# Nanobody design against a putative pre-16S rRNA nuclease

Target sequence: MVWLGVDLGNARVGLALSDPELTFAHPAGNIHVAGDYFFAIDEVLNVIEDEHVDHVIVGLPLQMDGTEGKSAKKARRWAANLEKRLQAESEDSDSTEYQIPQVSLIDERLTTVSAHRQLFEAHKASNKHRPVVDQQSAVVILQTALDRTREQ

Starting nanobody, numbered sequentially along its chain: QVQLVETGGGLVQTGGSLRLSCKASGRTSSINGMGWFRQAPGKERDFVAKIDWRGGSTTYADSVKGRFTISRDNASNMVYLLMNNLKPEDTAVYYCAAAELIVLRGTDAKLYQYWGQGTQVTVSS

Predicted complex (target, then binder):
């Protein structure tokens, strides 16, 4: 069972997967969305099933003062919708041993995502890093969650 | 670092009530959720209840739903567990836990980074 990292974007949803030992995150592609990342939920559900994901980590883009702006509230709603869909799938399952995957958010201020995004903005004039940055953001999100939970 | 201290445990008769308290101190700005777990003798640590720090949403284990209430005091970094209609099977050491992740269901102890020392609850017949 592995973990899935999710970086929610208006053009693309970045994905990362862990190893089974929950040590390292690696890039796992992007989902293209038509301006609204709620359209990605069905494809994320397919990834969860296909990769045997038991925990999903979603980045929460808080404002610098720690308050939730529009982006953070939307990300929270997306995560709650995903969790609700996962619960509905367990109710339709014929298996008595189905385990509902966990869904969590991580405050992006606890990660290097903000520093990585600042580097991306500095390189935006060069114009060549955007697709890599989306997947790298998902990797950073997932890796931070893996590191924080292993410190127990 | 975050420190968690539980109080309010004790001995109570079947059908009785207790309120557990947990005080968080230290670098509490990194906490995004708190909850309660319990461990009966010879058993693994089980989820009881959790409260989301930012949204205030709550989740309960099925075995305590309707009997236990988790709450928090935003100003004091306190979390409470009101336990009503207690049964002998509620006997356990109760642990307060805190997470840096915002855990939507919060049932896996591995998701919590900080733990208290525990407080004994004993429910007699």

All structures and binding effects here come from computation rather than experiment.

## Step 1

Q: What do D52S in the binder's CDR2 and L101D, K110Q and L111Y in CDR3 do?

A: They are predicted to weaken binding greatly, so the starting sequence remains the working design. No reliable pose emerges. Serine cannot keep D52's salt bridge with target R76, and aspartate puts charge where L101 packed against target S104 and I106. Either could be costly.

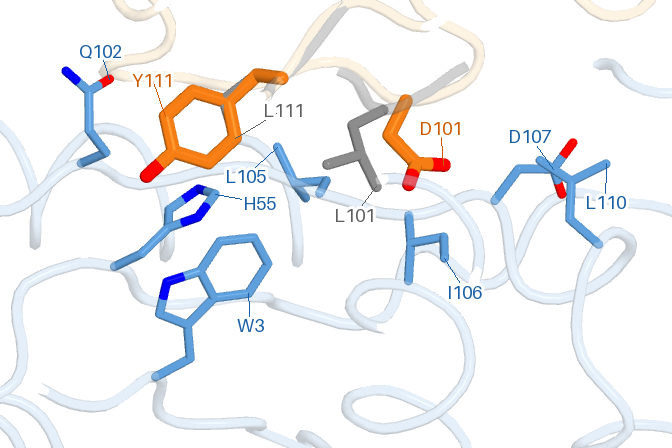
L101D and L111Y, overlaid on the earlier pose near target H55 and I106, with old side chains gray, new ones orange and target residues blue. Here and below, any dashes link polar atoms that lie close in one sampled model; the text counts only contacts that most of the models share.

## Step 2

Q: How do L101R, V103N, L104I and Y112L, all in CDR3, fare?

A: Predicted binding weakens sharply, and they are dropped. Binder L104 lay against target A79, V103 and L105, and isoleucine's earlier branch may fit poorly there. Position 101 again receives a charge. With the pose uncertain, these explanations are tentative.

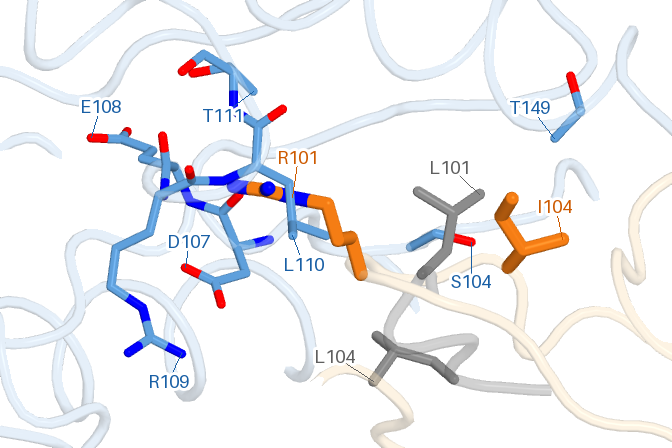
L101R and L104I, overlaid on the earlier pose near target S104 and D107.

## Step 3

Q: What happens with L104G and L111F in CDR3?

A: The pair is predicted to weaken binding greatly and is discarded. No dependable pose is found. Glycine removes binder L104's hydrophobic side chain and may loosen its backbone hydrogen bond with target V103. Phenylalanine adds bulk where L111 met target H55 and Q102.

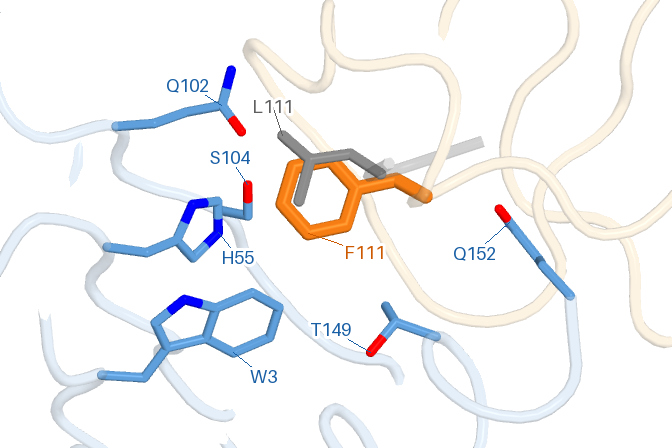
L111F beside target H55 and Q102.

## Step 4

Q: What follows from L101F, R105P, A109G and L111I in CDR3?

A: Binding is predicted to weaken, so the working design stands. The model cannot place this variant confidently. Binder R105 formed a salt bridge with target E83 and a hydrogen bond to the backbone of target I100. Proline can do neither, and it constrains the loop.

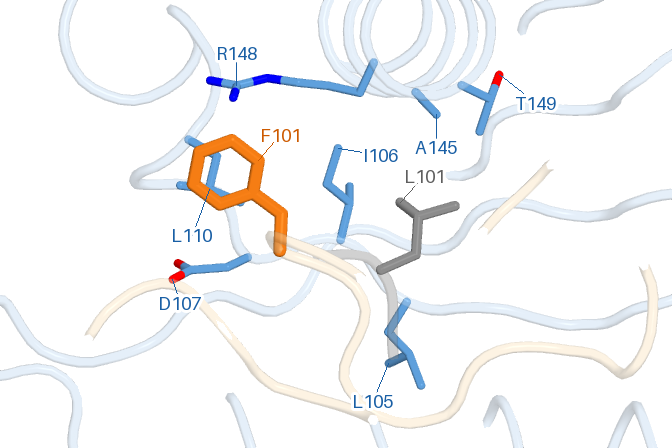
L101F, overlaid on the earlier pose near target I106 and L110.

## Step 5

Q: What is the effect of G106S and Y112W in CDR3?

A: They are predicted to weaken binding and are set aside. The pose is unresolved, and the old contacts explain little: binder G106 only grazed target Q102, and Y112 had no lasting contact.

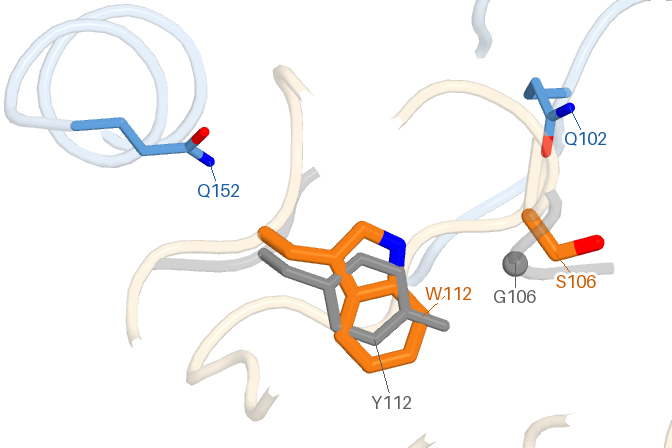
G106S and Y112W, overlaid on the earlier pose near target Q102 and Q152.

## Step 6

Q: How does R54L in CDR2 fare with R105P, A109P and Q113N in CDR3?

A: Predicted binding weakens severely, and none is kept. There is no trustworthy pose. Leucine cannot make binder R54's hydrogen bond to the backbone of target G66, and the two prolines may distort CDR3.

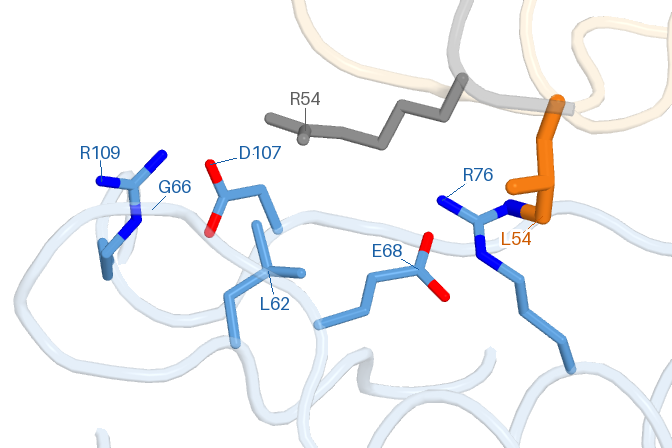
R54L near target L62, G66 and R109.

## Step 7

Q: What about I102L and R105L in CDR3?

A: These are predicted to weaken binding greatly and are rejected. Binder I102 packed against target L105 and paired with its backbone, an arrangement that may suit a beta-branched residue. R105L also removes the charge facing target E83. The pose is too uncertain to tell more.

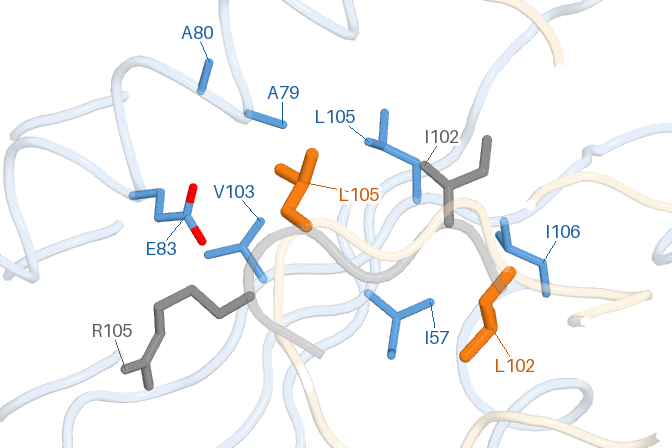
I102L and R105L near target E83 and L105.

## Step 8

Q: What do N32H in CDR1 and D108A and Y112F in CDR3 do?

A: Together they are predicted to strengthen binding, and they enter the working design. Binder N32 only brushed target D107, whereas histidine packs against it and forms a hydrogen bond. F112's backbone bonds to target Q152, while A108 has no lasting contact. Binder R54 gains a salt bridge with target E68, but D52 loses its bridge to target R76. No single mutation can take the credit.

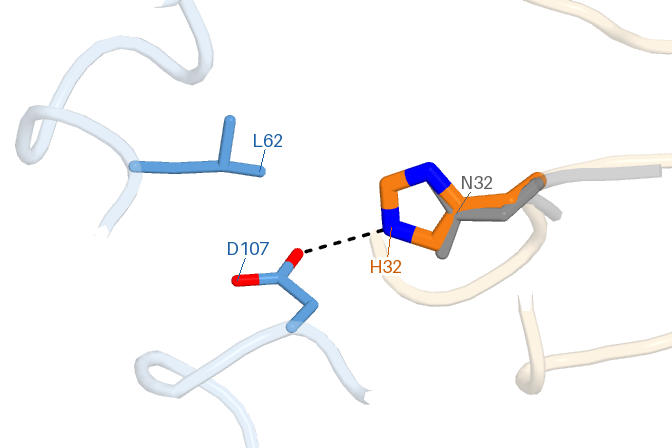
N32H near target L62 and D107.

## Step 9

Q: How do S29T and S30V in CDR1 fare with L101Y and Q113R in CDR3?

A: Binding is predicted to weaken sharply, leaving the working design unchanged. No clear pose results. Tyrosine may crowd binder L101's site at target S104 and I106. Q113 rested against target R148, which could repel an arginine.

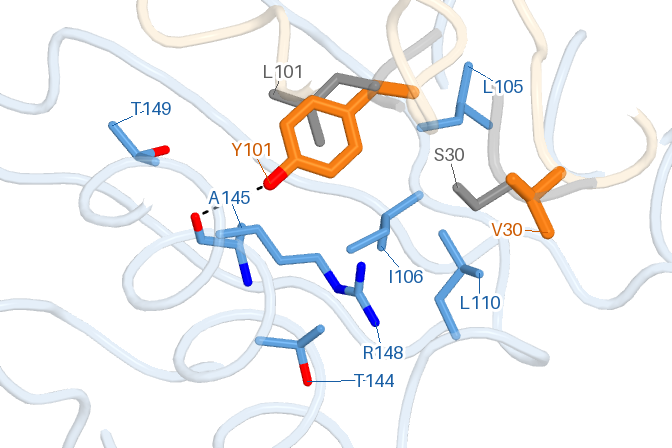
L101Y and S30V near target I106 and L110.

## Step 10

Q: What comes of E100Y, I102N, L111T and Y114W in CDR3?

A: They are predicted to weaken binding greatly and go no further. The pose is unreliable, but tyrosine cannot keep binder E100's salt bridge with target R148, and polar asparagine seems ill suited to target L105.

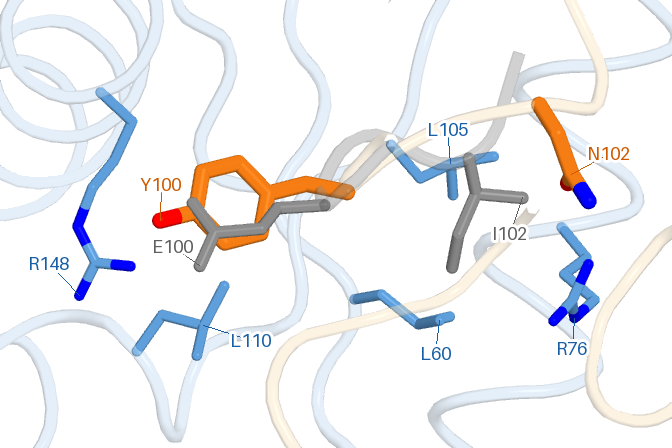
I102N and E100Y, overlaid on the earlier pose near target L105 and R148.

## Step 11

Q: What happens with A99S, V103I, R105Y and K110L in CDR3?

A: Predicted binding strengthens, and all four are carried forward. Binder Y105 gives up arginine's salt bridge with target E83 but still packs against E83 and I100, and it gains a backbone hydrogen bond with target V103. That salt bridge therefore appears dispensable. Binder L110 packs against target T149, which lysine only skimmed. S99 and I103 make little or no contact, and H32 loses its bond to target D107.

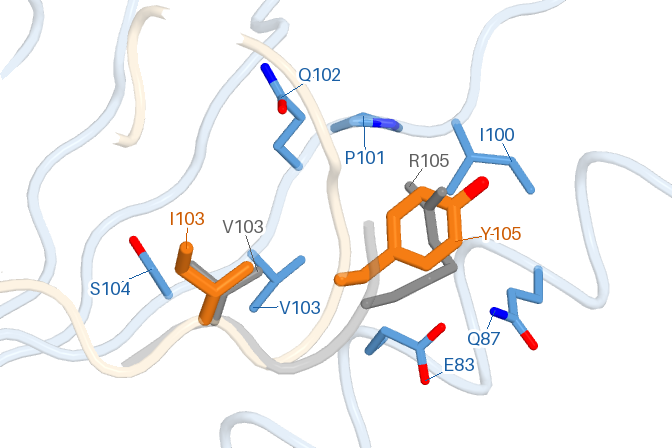
R105Y and V103I near target E83, I100 and V103.

## Step 12

Q: What do H32N in CDR1 and G106R and L110Y in CDR3 do?

A: They are predicted to weaken binding and are dropped. Binder R106 bonds to the backbone of target I100 and P101, and Y110 shifts from target T149 toward W3 and H55. However, binder L104 and Y105 both lose their backbone hydrogen bonds with target V103, which may outweigh the new contacts.

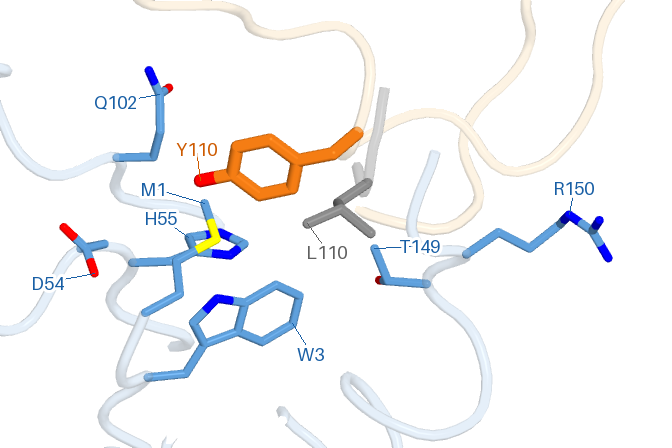
L110Y near target W3, H55 and T149.

## Step 13

Q: How do R54L in CDR2 and Q113D in CDR3 fare?

A: Predicted binding is about the same, so the working design is retained. Binder D113 gains a salt bridge with target R148. L54 gives up the bridge to target E68 but avoids arginine's like-charge encounter with target R76. These effects may cancel.

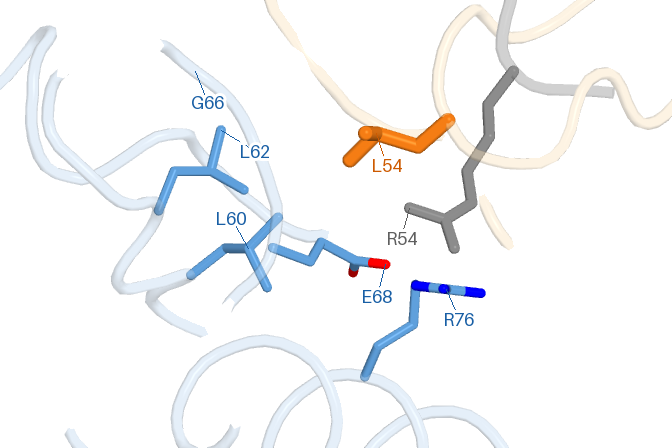
R54L near target E68 and R76.

## Step 14

Q: What follows from S29W in CDR1 and D52E in CDR2?

A: The pair is predicted to strengthen binding and joins the working design. Neither old residue had a lasting contact. Tryptophan lays its broad ring against target R109 and L110, while the longer glutamate restores the salt bridge with target R76. Binder H32 regains its hydrogen bond to target D107, and R54 leaves target E68 and R76.

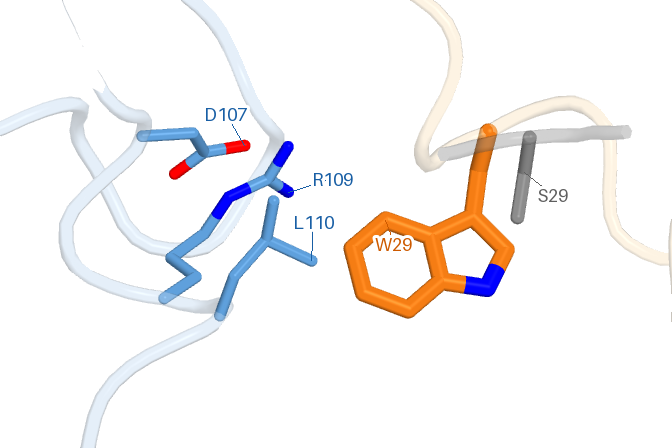
S29W near target R109 and L110.

## Step 15

Q: What about E52D in CDR2 with L110N and L111V in CDR3?

A: Binding is predicted to weaken greatly, and they are discarded. The shorter D52 loses target R76. Binder N110 only grazes target W3 and T149, where leucine packed, and V111 keeps target H55 but loses Q102. Lost reach and hydrophobic contact may both contribute.

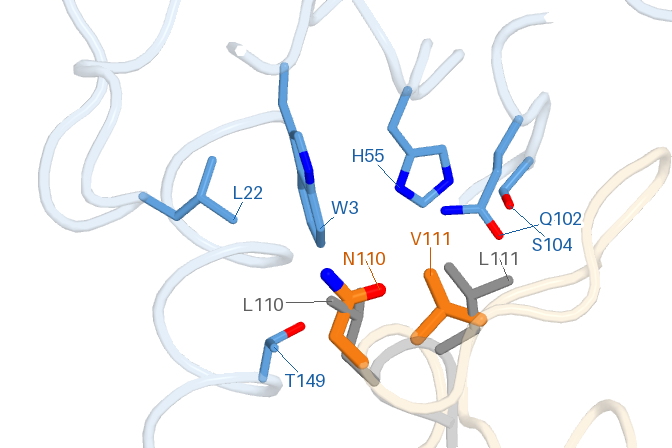
L110N and L111V near target W3, H55 and T149.

## Step 16

Q: What do L104M and G106S in CDR3 do?

A: They are predicted to weaken binding sharply and are not kept. Binder M104 retains leucine's packing and adds target A80, while S106 hydrogen-bonds to target Q102. Yet binder Y105 loses its backbone bond with target V103, and binder L110 leaves target T149, suggesting a shifted loop.

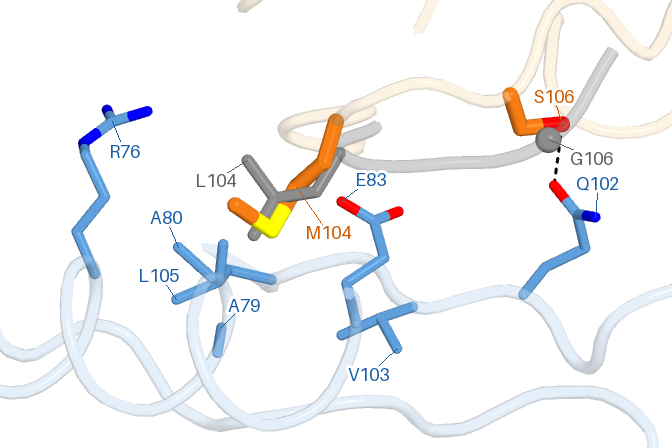
L104M and G106S near target A79, A80 and Q102.

## What this target wants

The best design overall comes from step 14, with a confidently modelled interface and much stronger predicted binding than the start: QVQLVETGGGLVQTGGSLRLSCKASGRTWSIHGMGWFRQAPGKERDFVAKIEWRGGSTTYADSVKGRFTISRDNASNMVYLLMNNLKPEDTAVYYCAASELIILYGTAALLFQYWGQGTQVTVSS

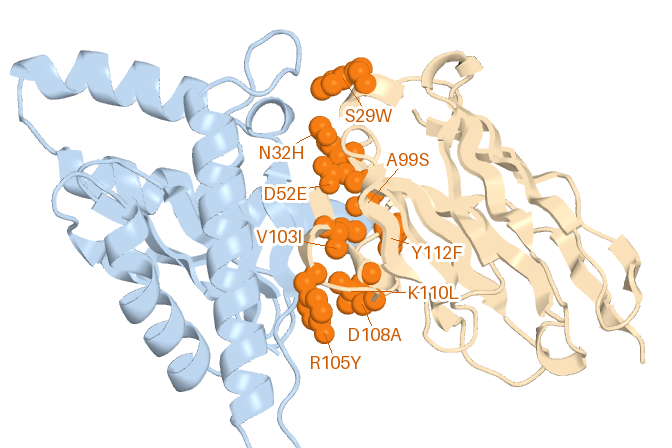
The final complex, with the target pale blue, the binder pale orange and side chains that differ from the start as orange spheres.

The predictions favor a CDR3 that pairs its backbone with the target strand at V103 and L105 and covers it with hydrophobic side chains: binder L101, I102 and L104. Beside them, binder Y105 packs against target E83 and I100, and leucines at binder 110 and 111 cover target W3, T149, H55 and Q102.

Around this core, they favor glutamates at binder 52 and 100 for target R76 and R148, tryptophan at 29 for target R109 and L110, and histidine at 32 for target D107.

They disfavor charged or aromatic residues at binder 101, replacing binder I102, L104 or L111, proline at 105, and anything larger than glycine at 106. Mutations always come in groups here, so each preference is an inference.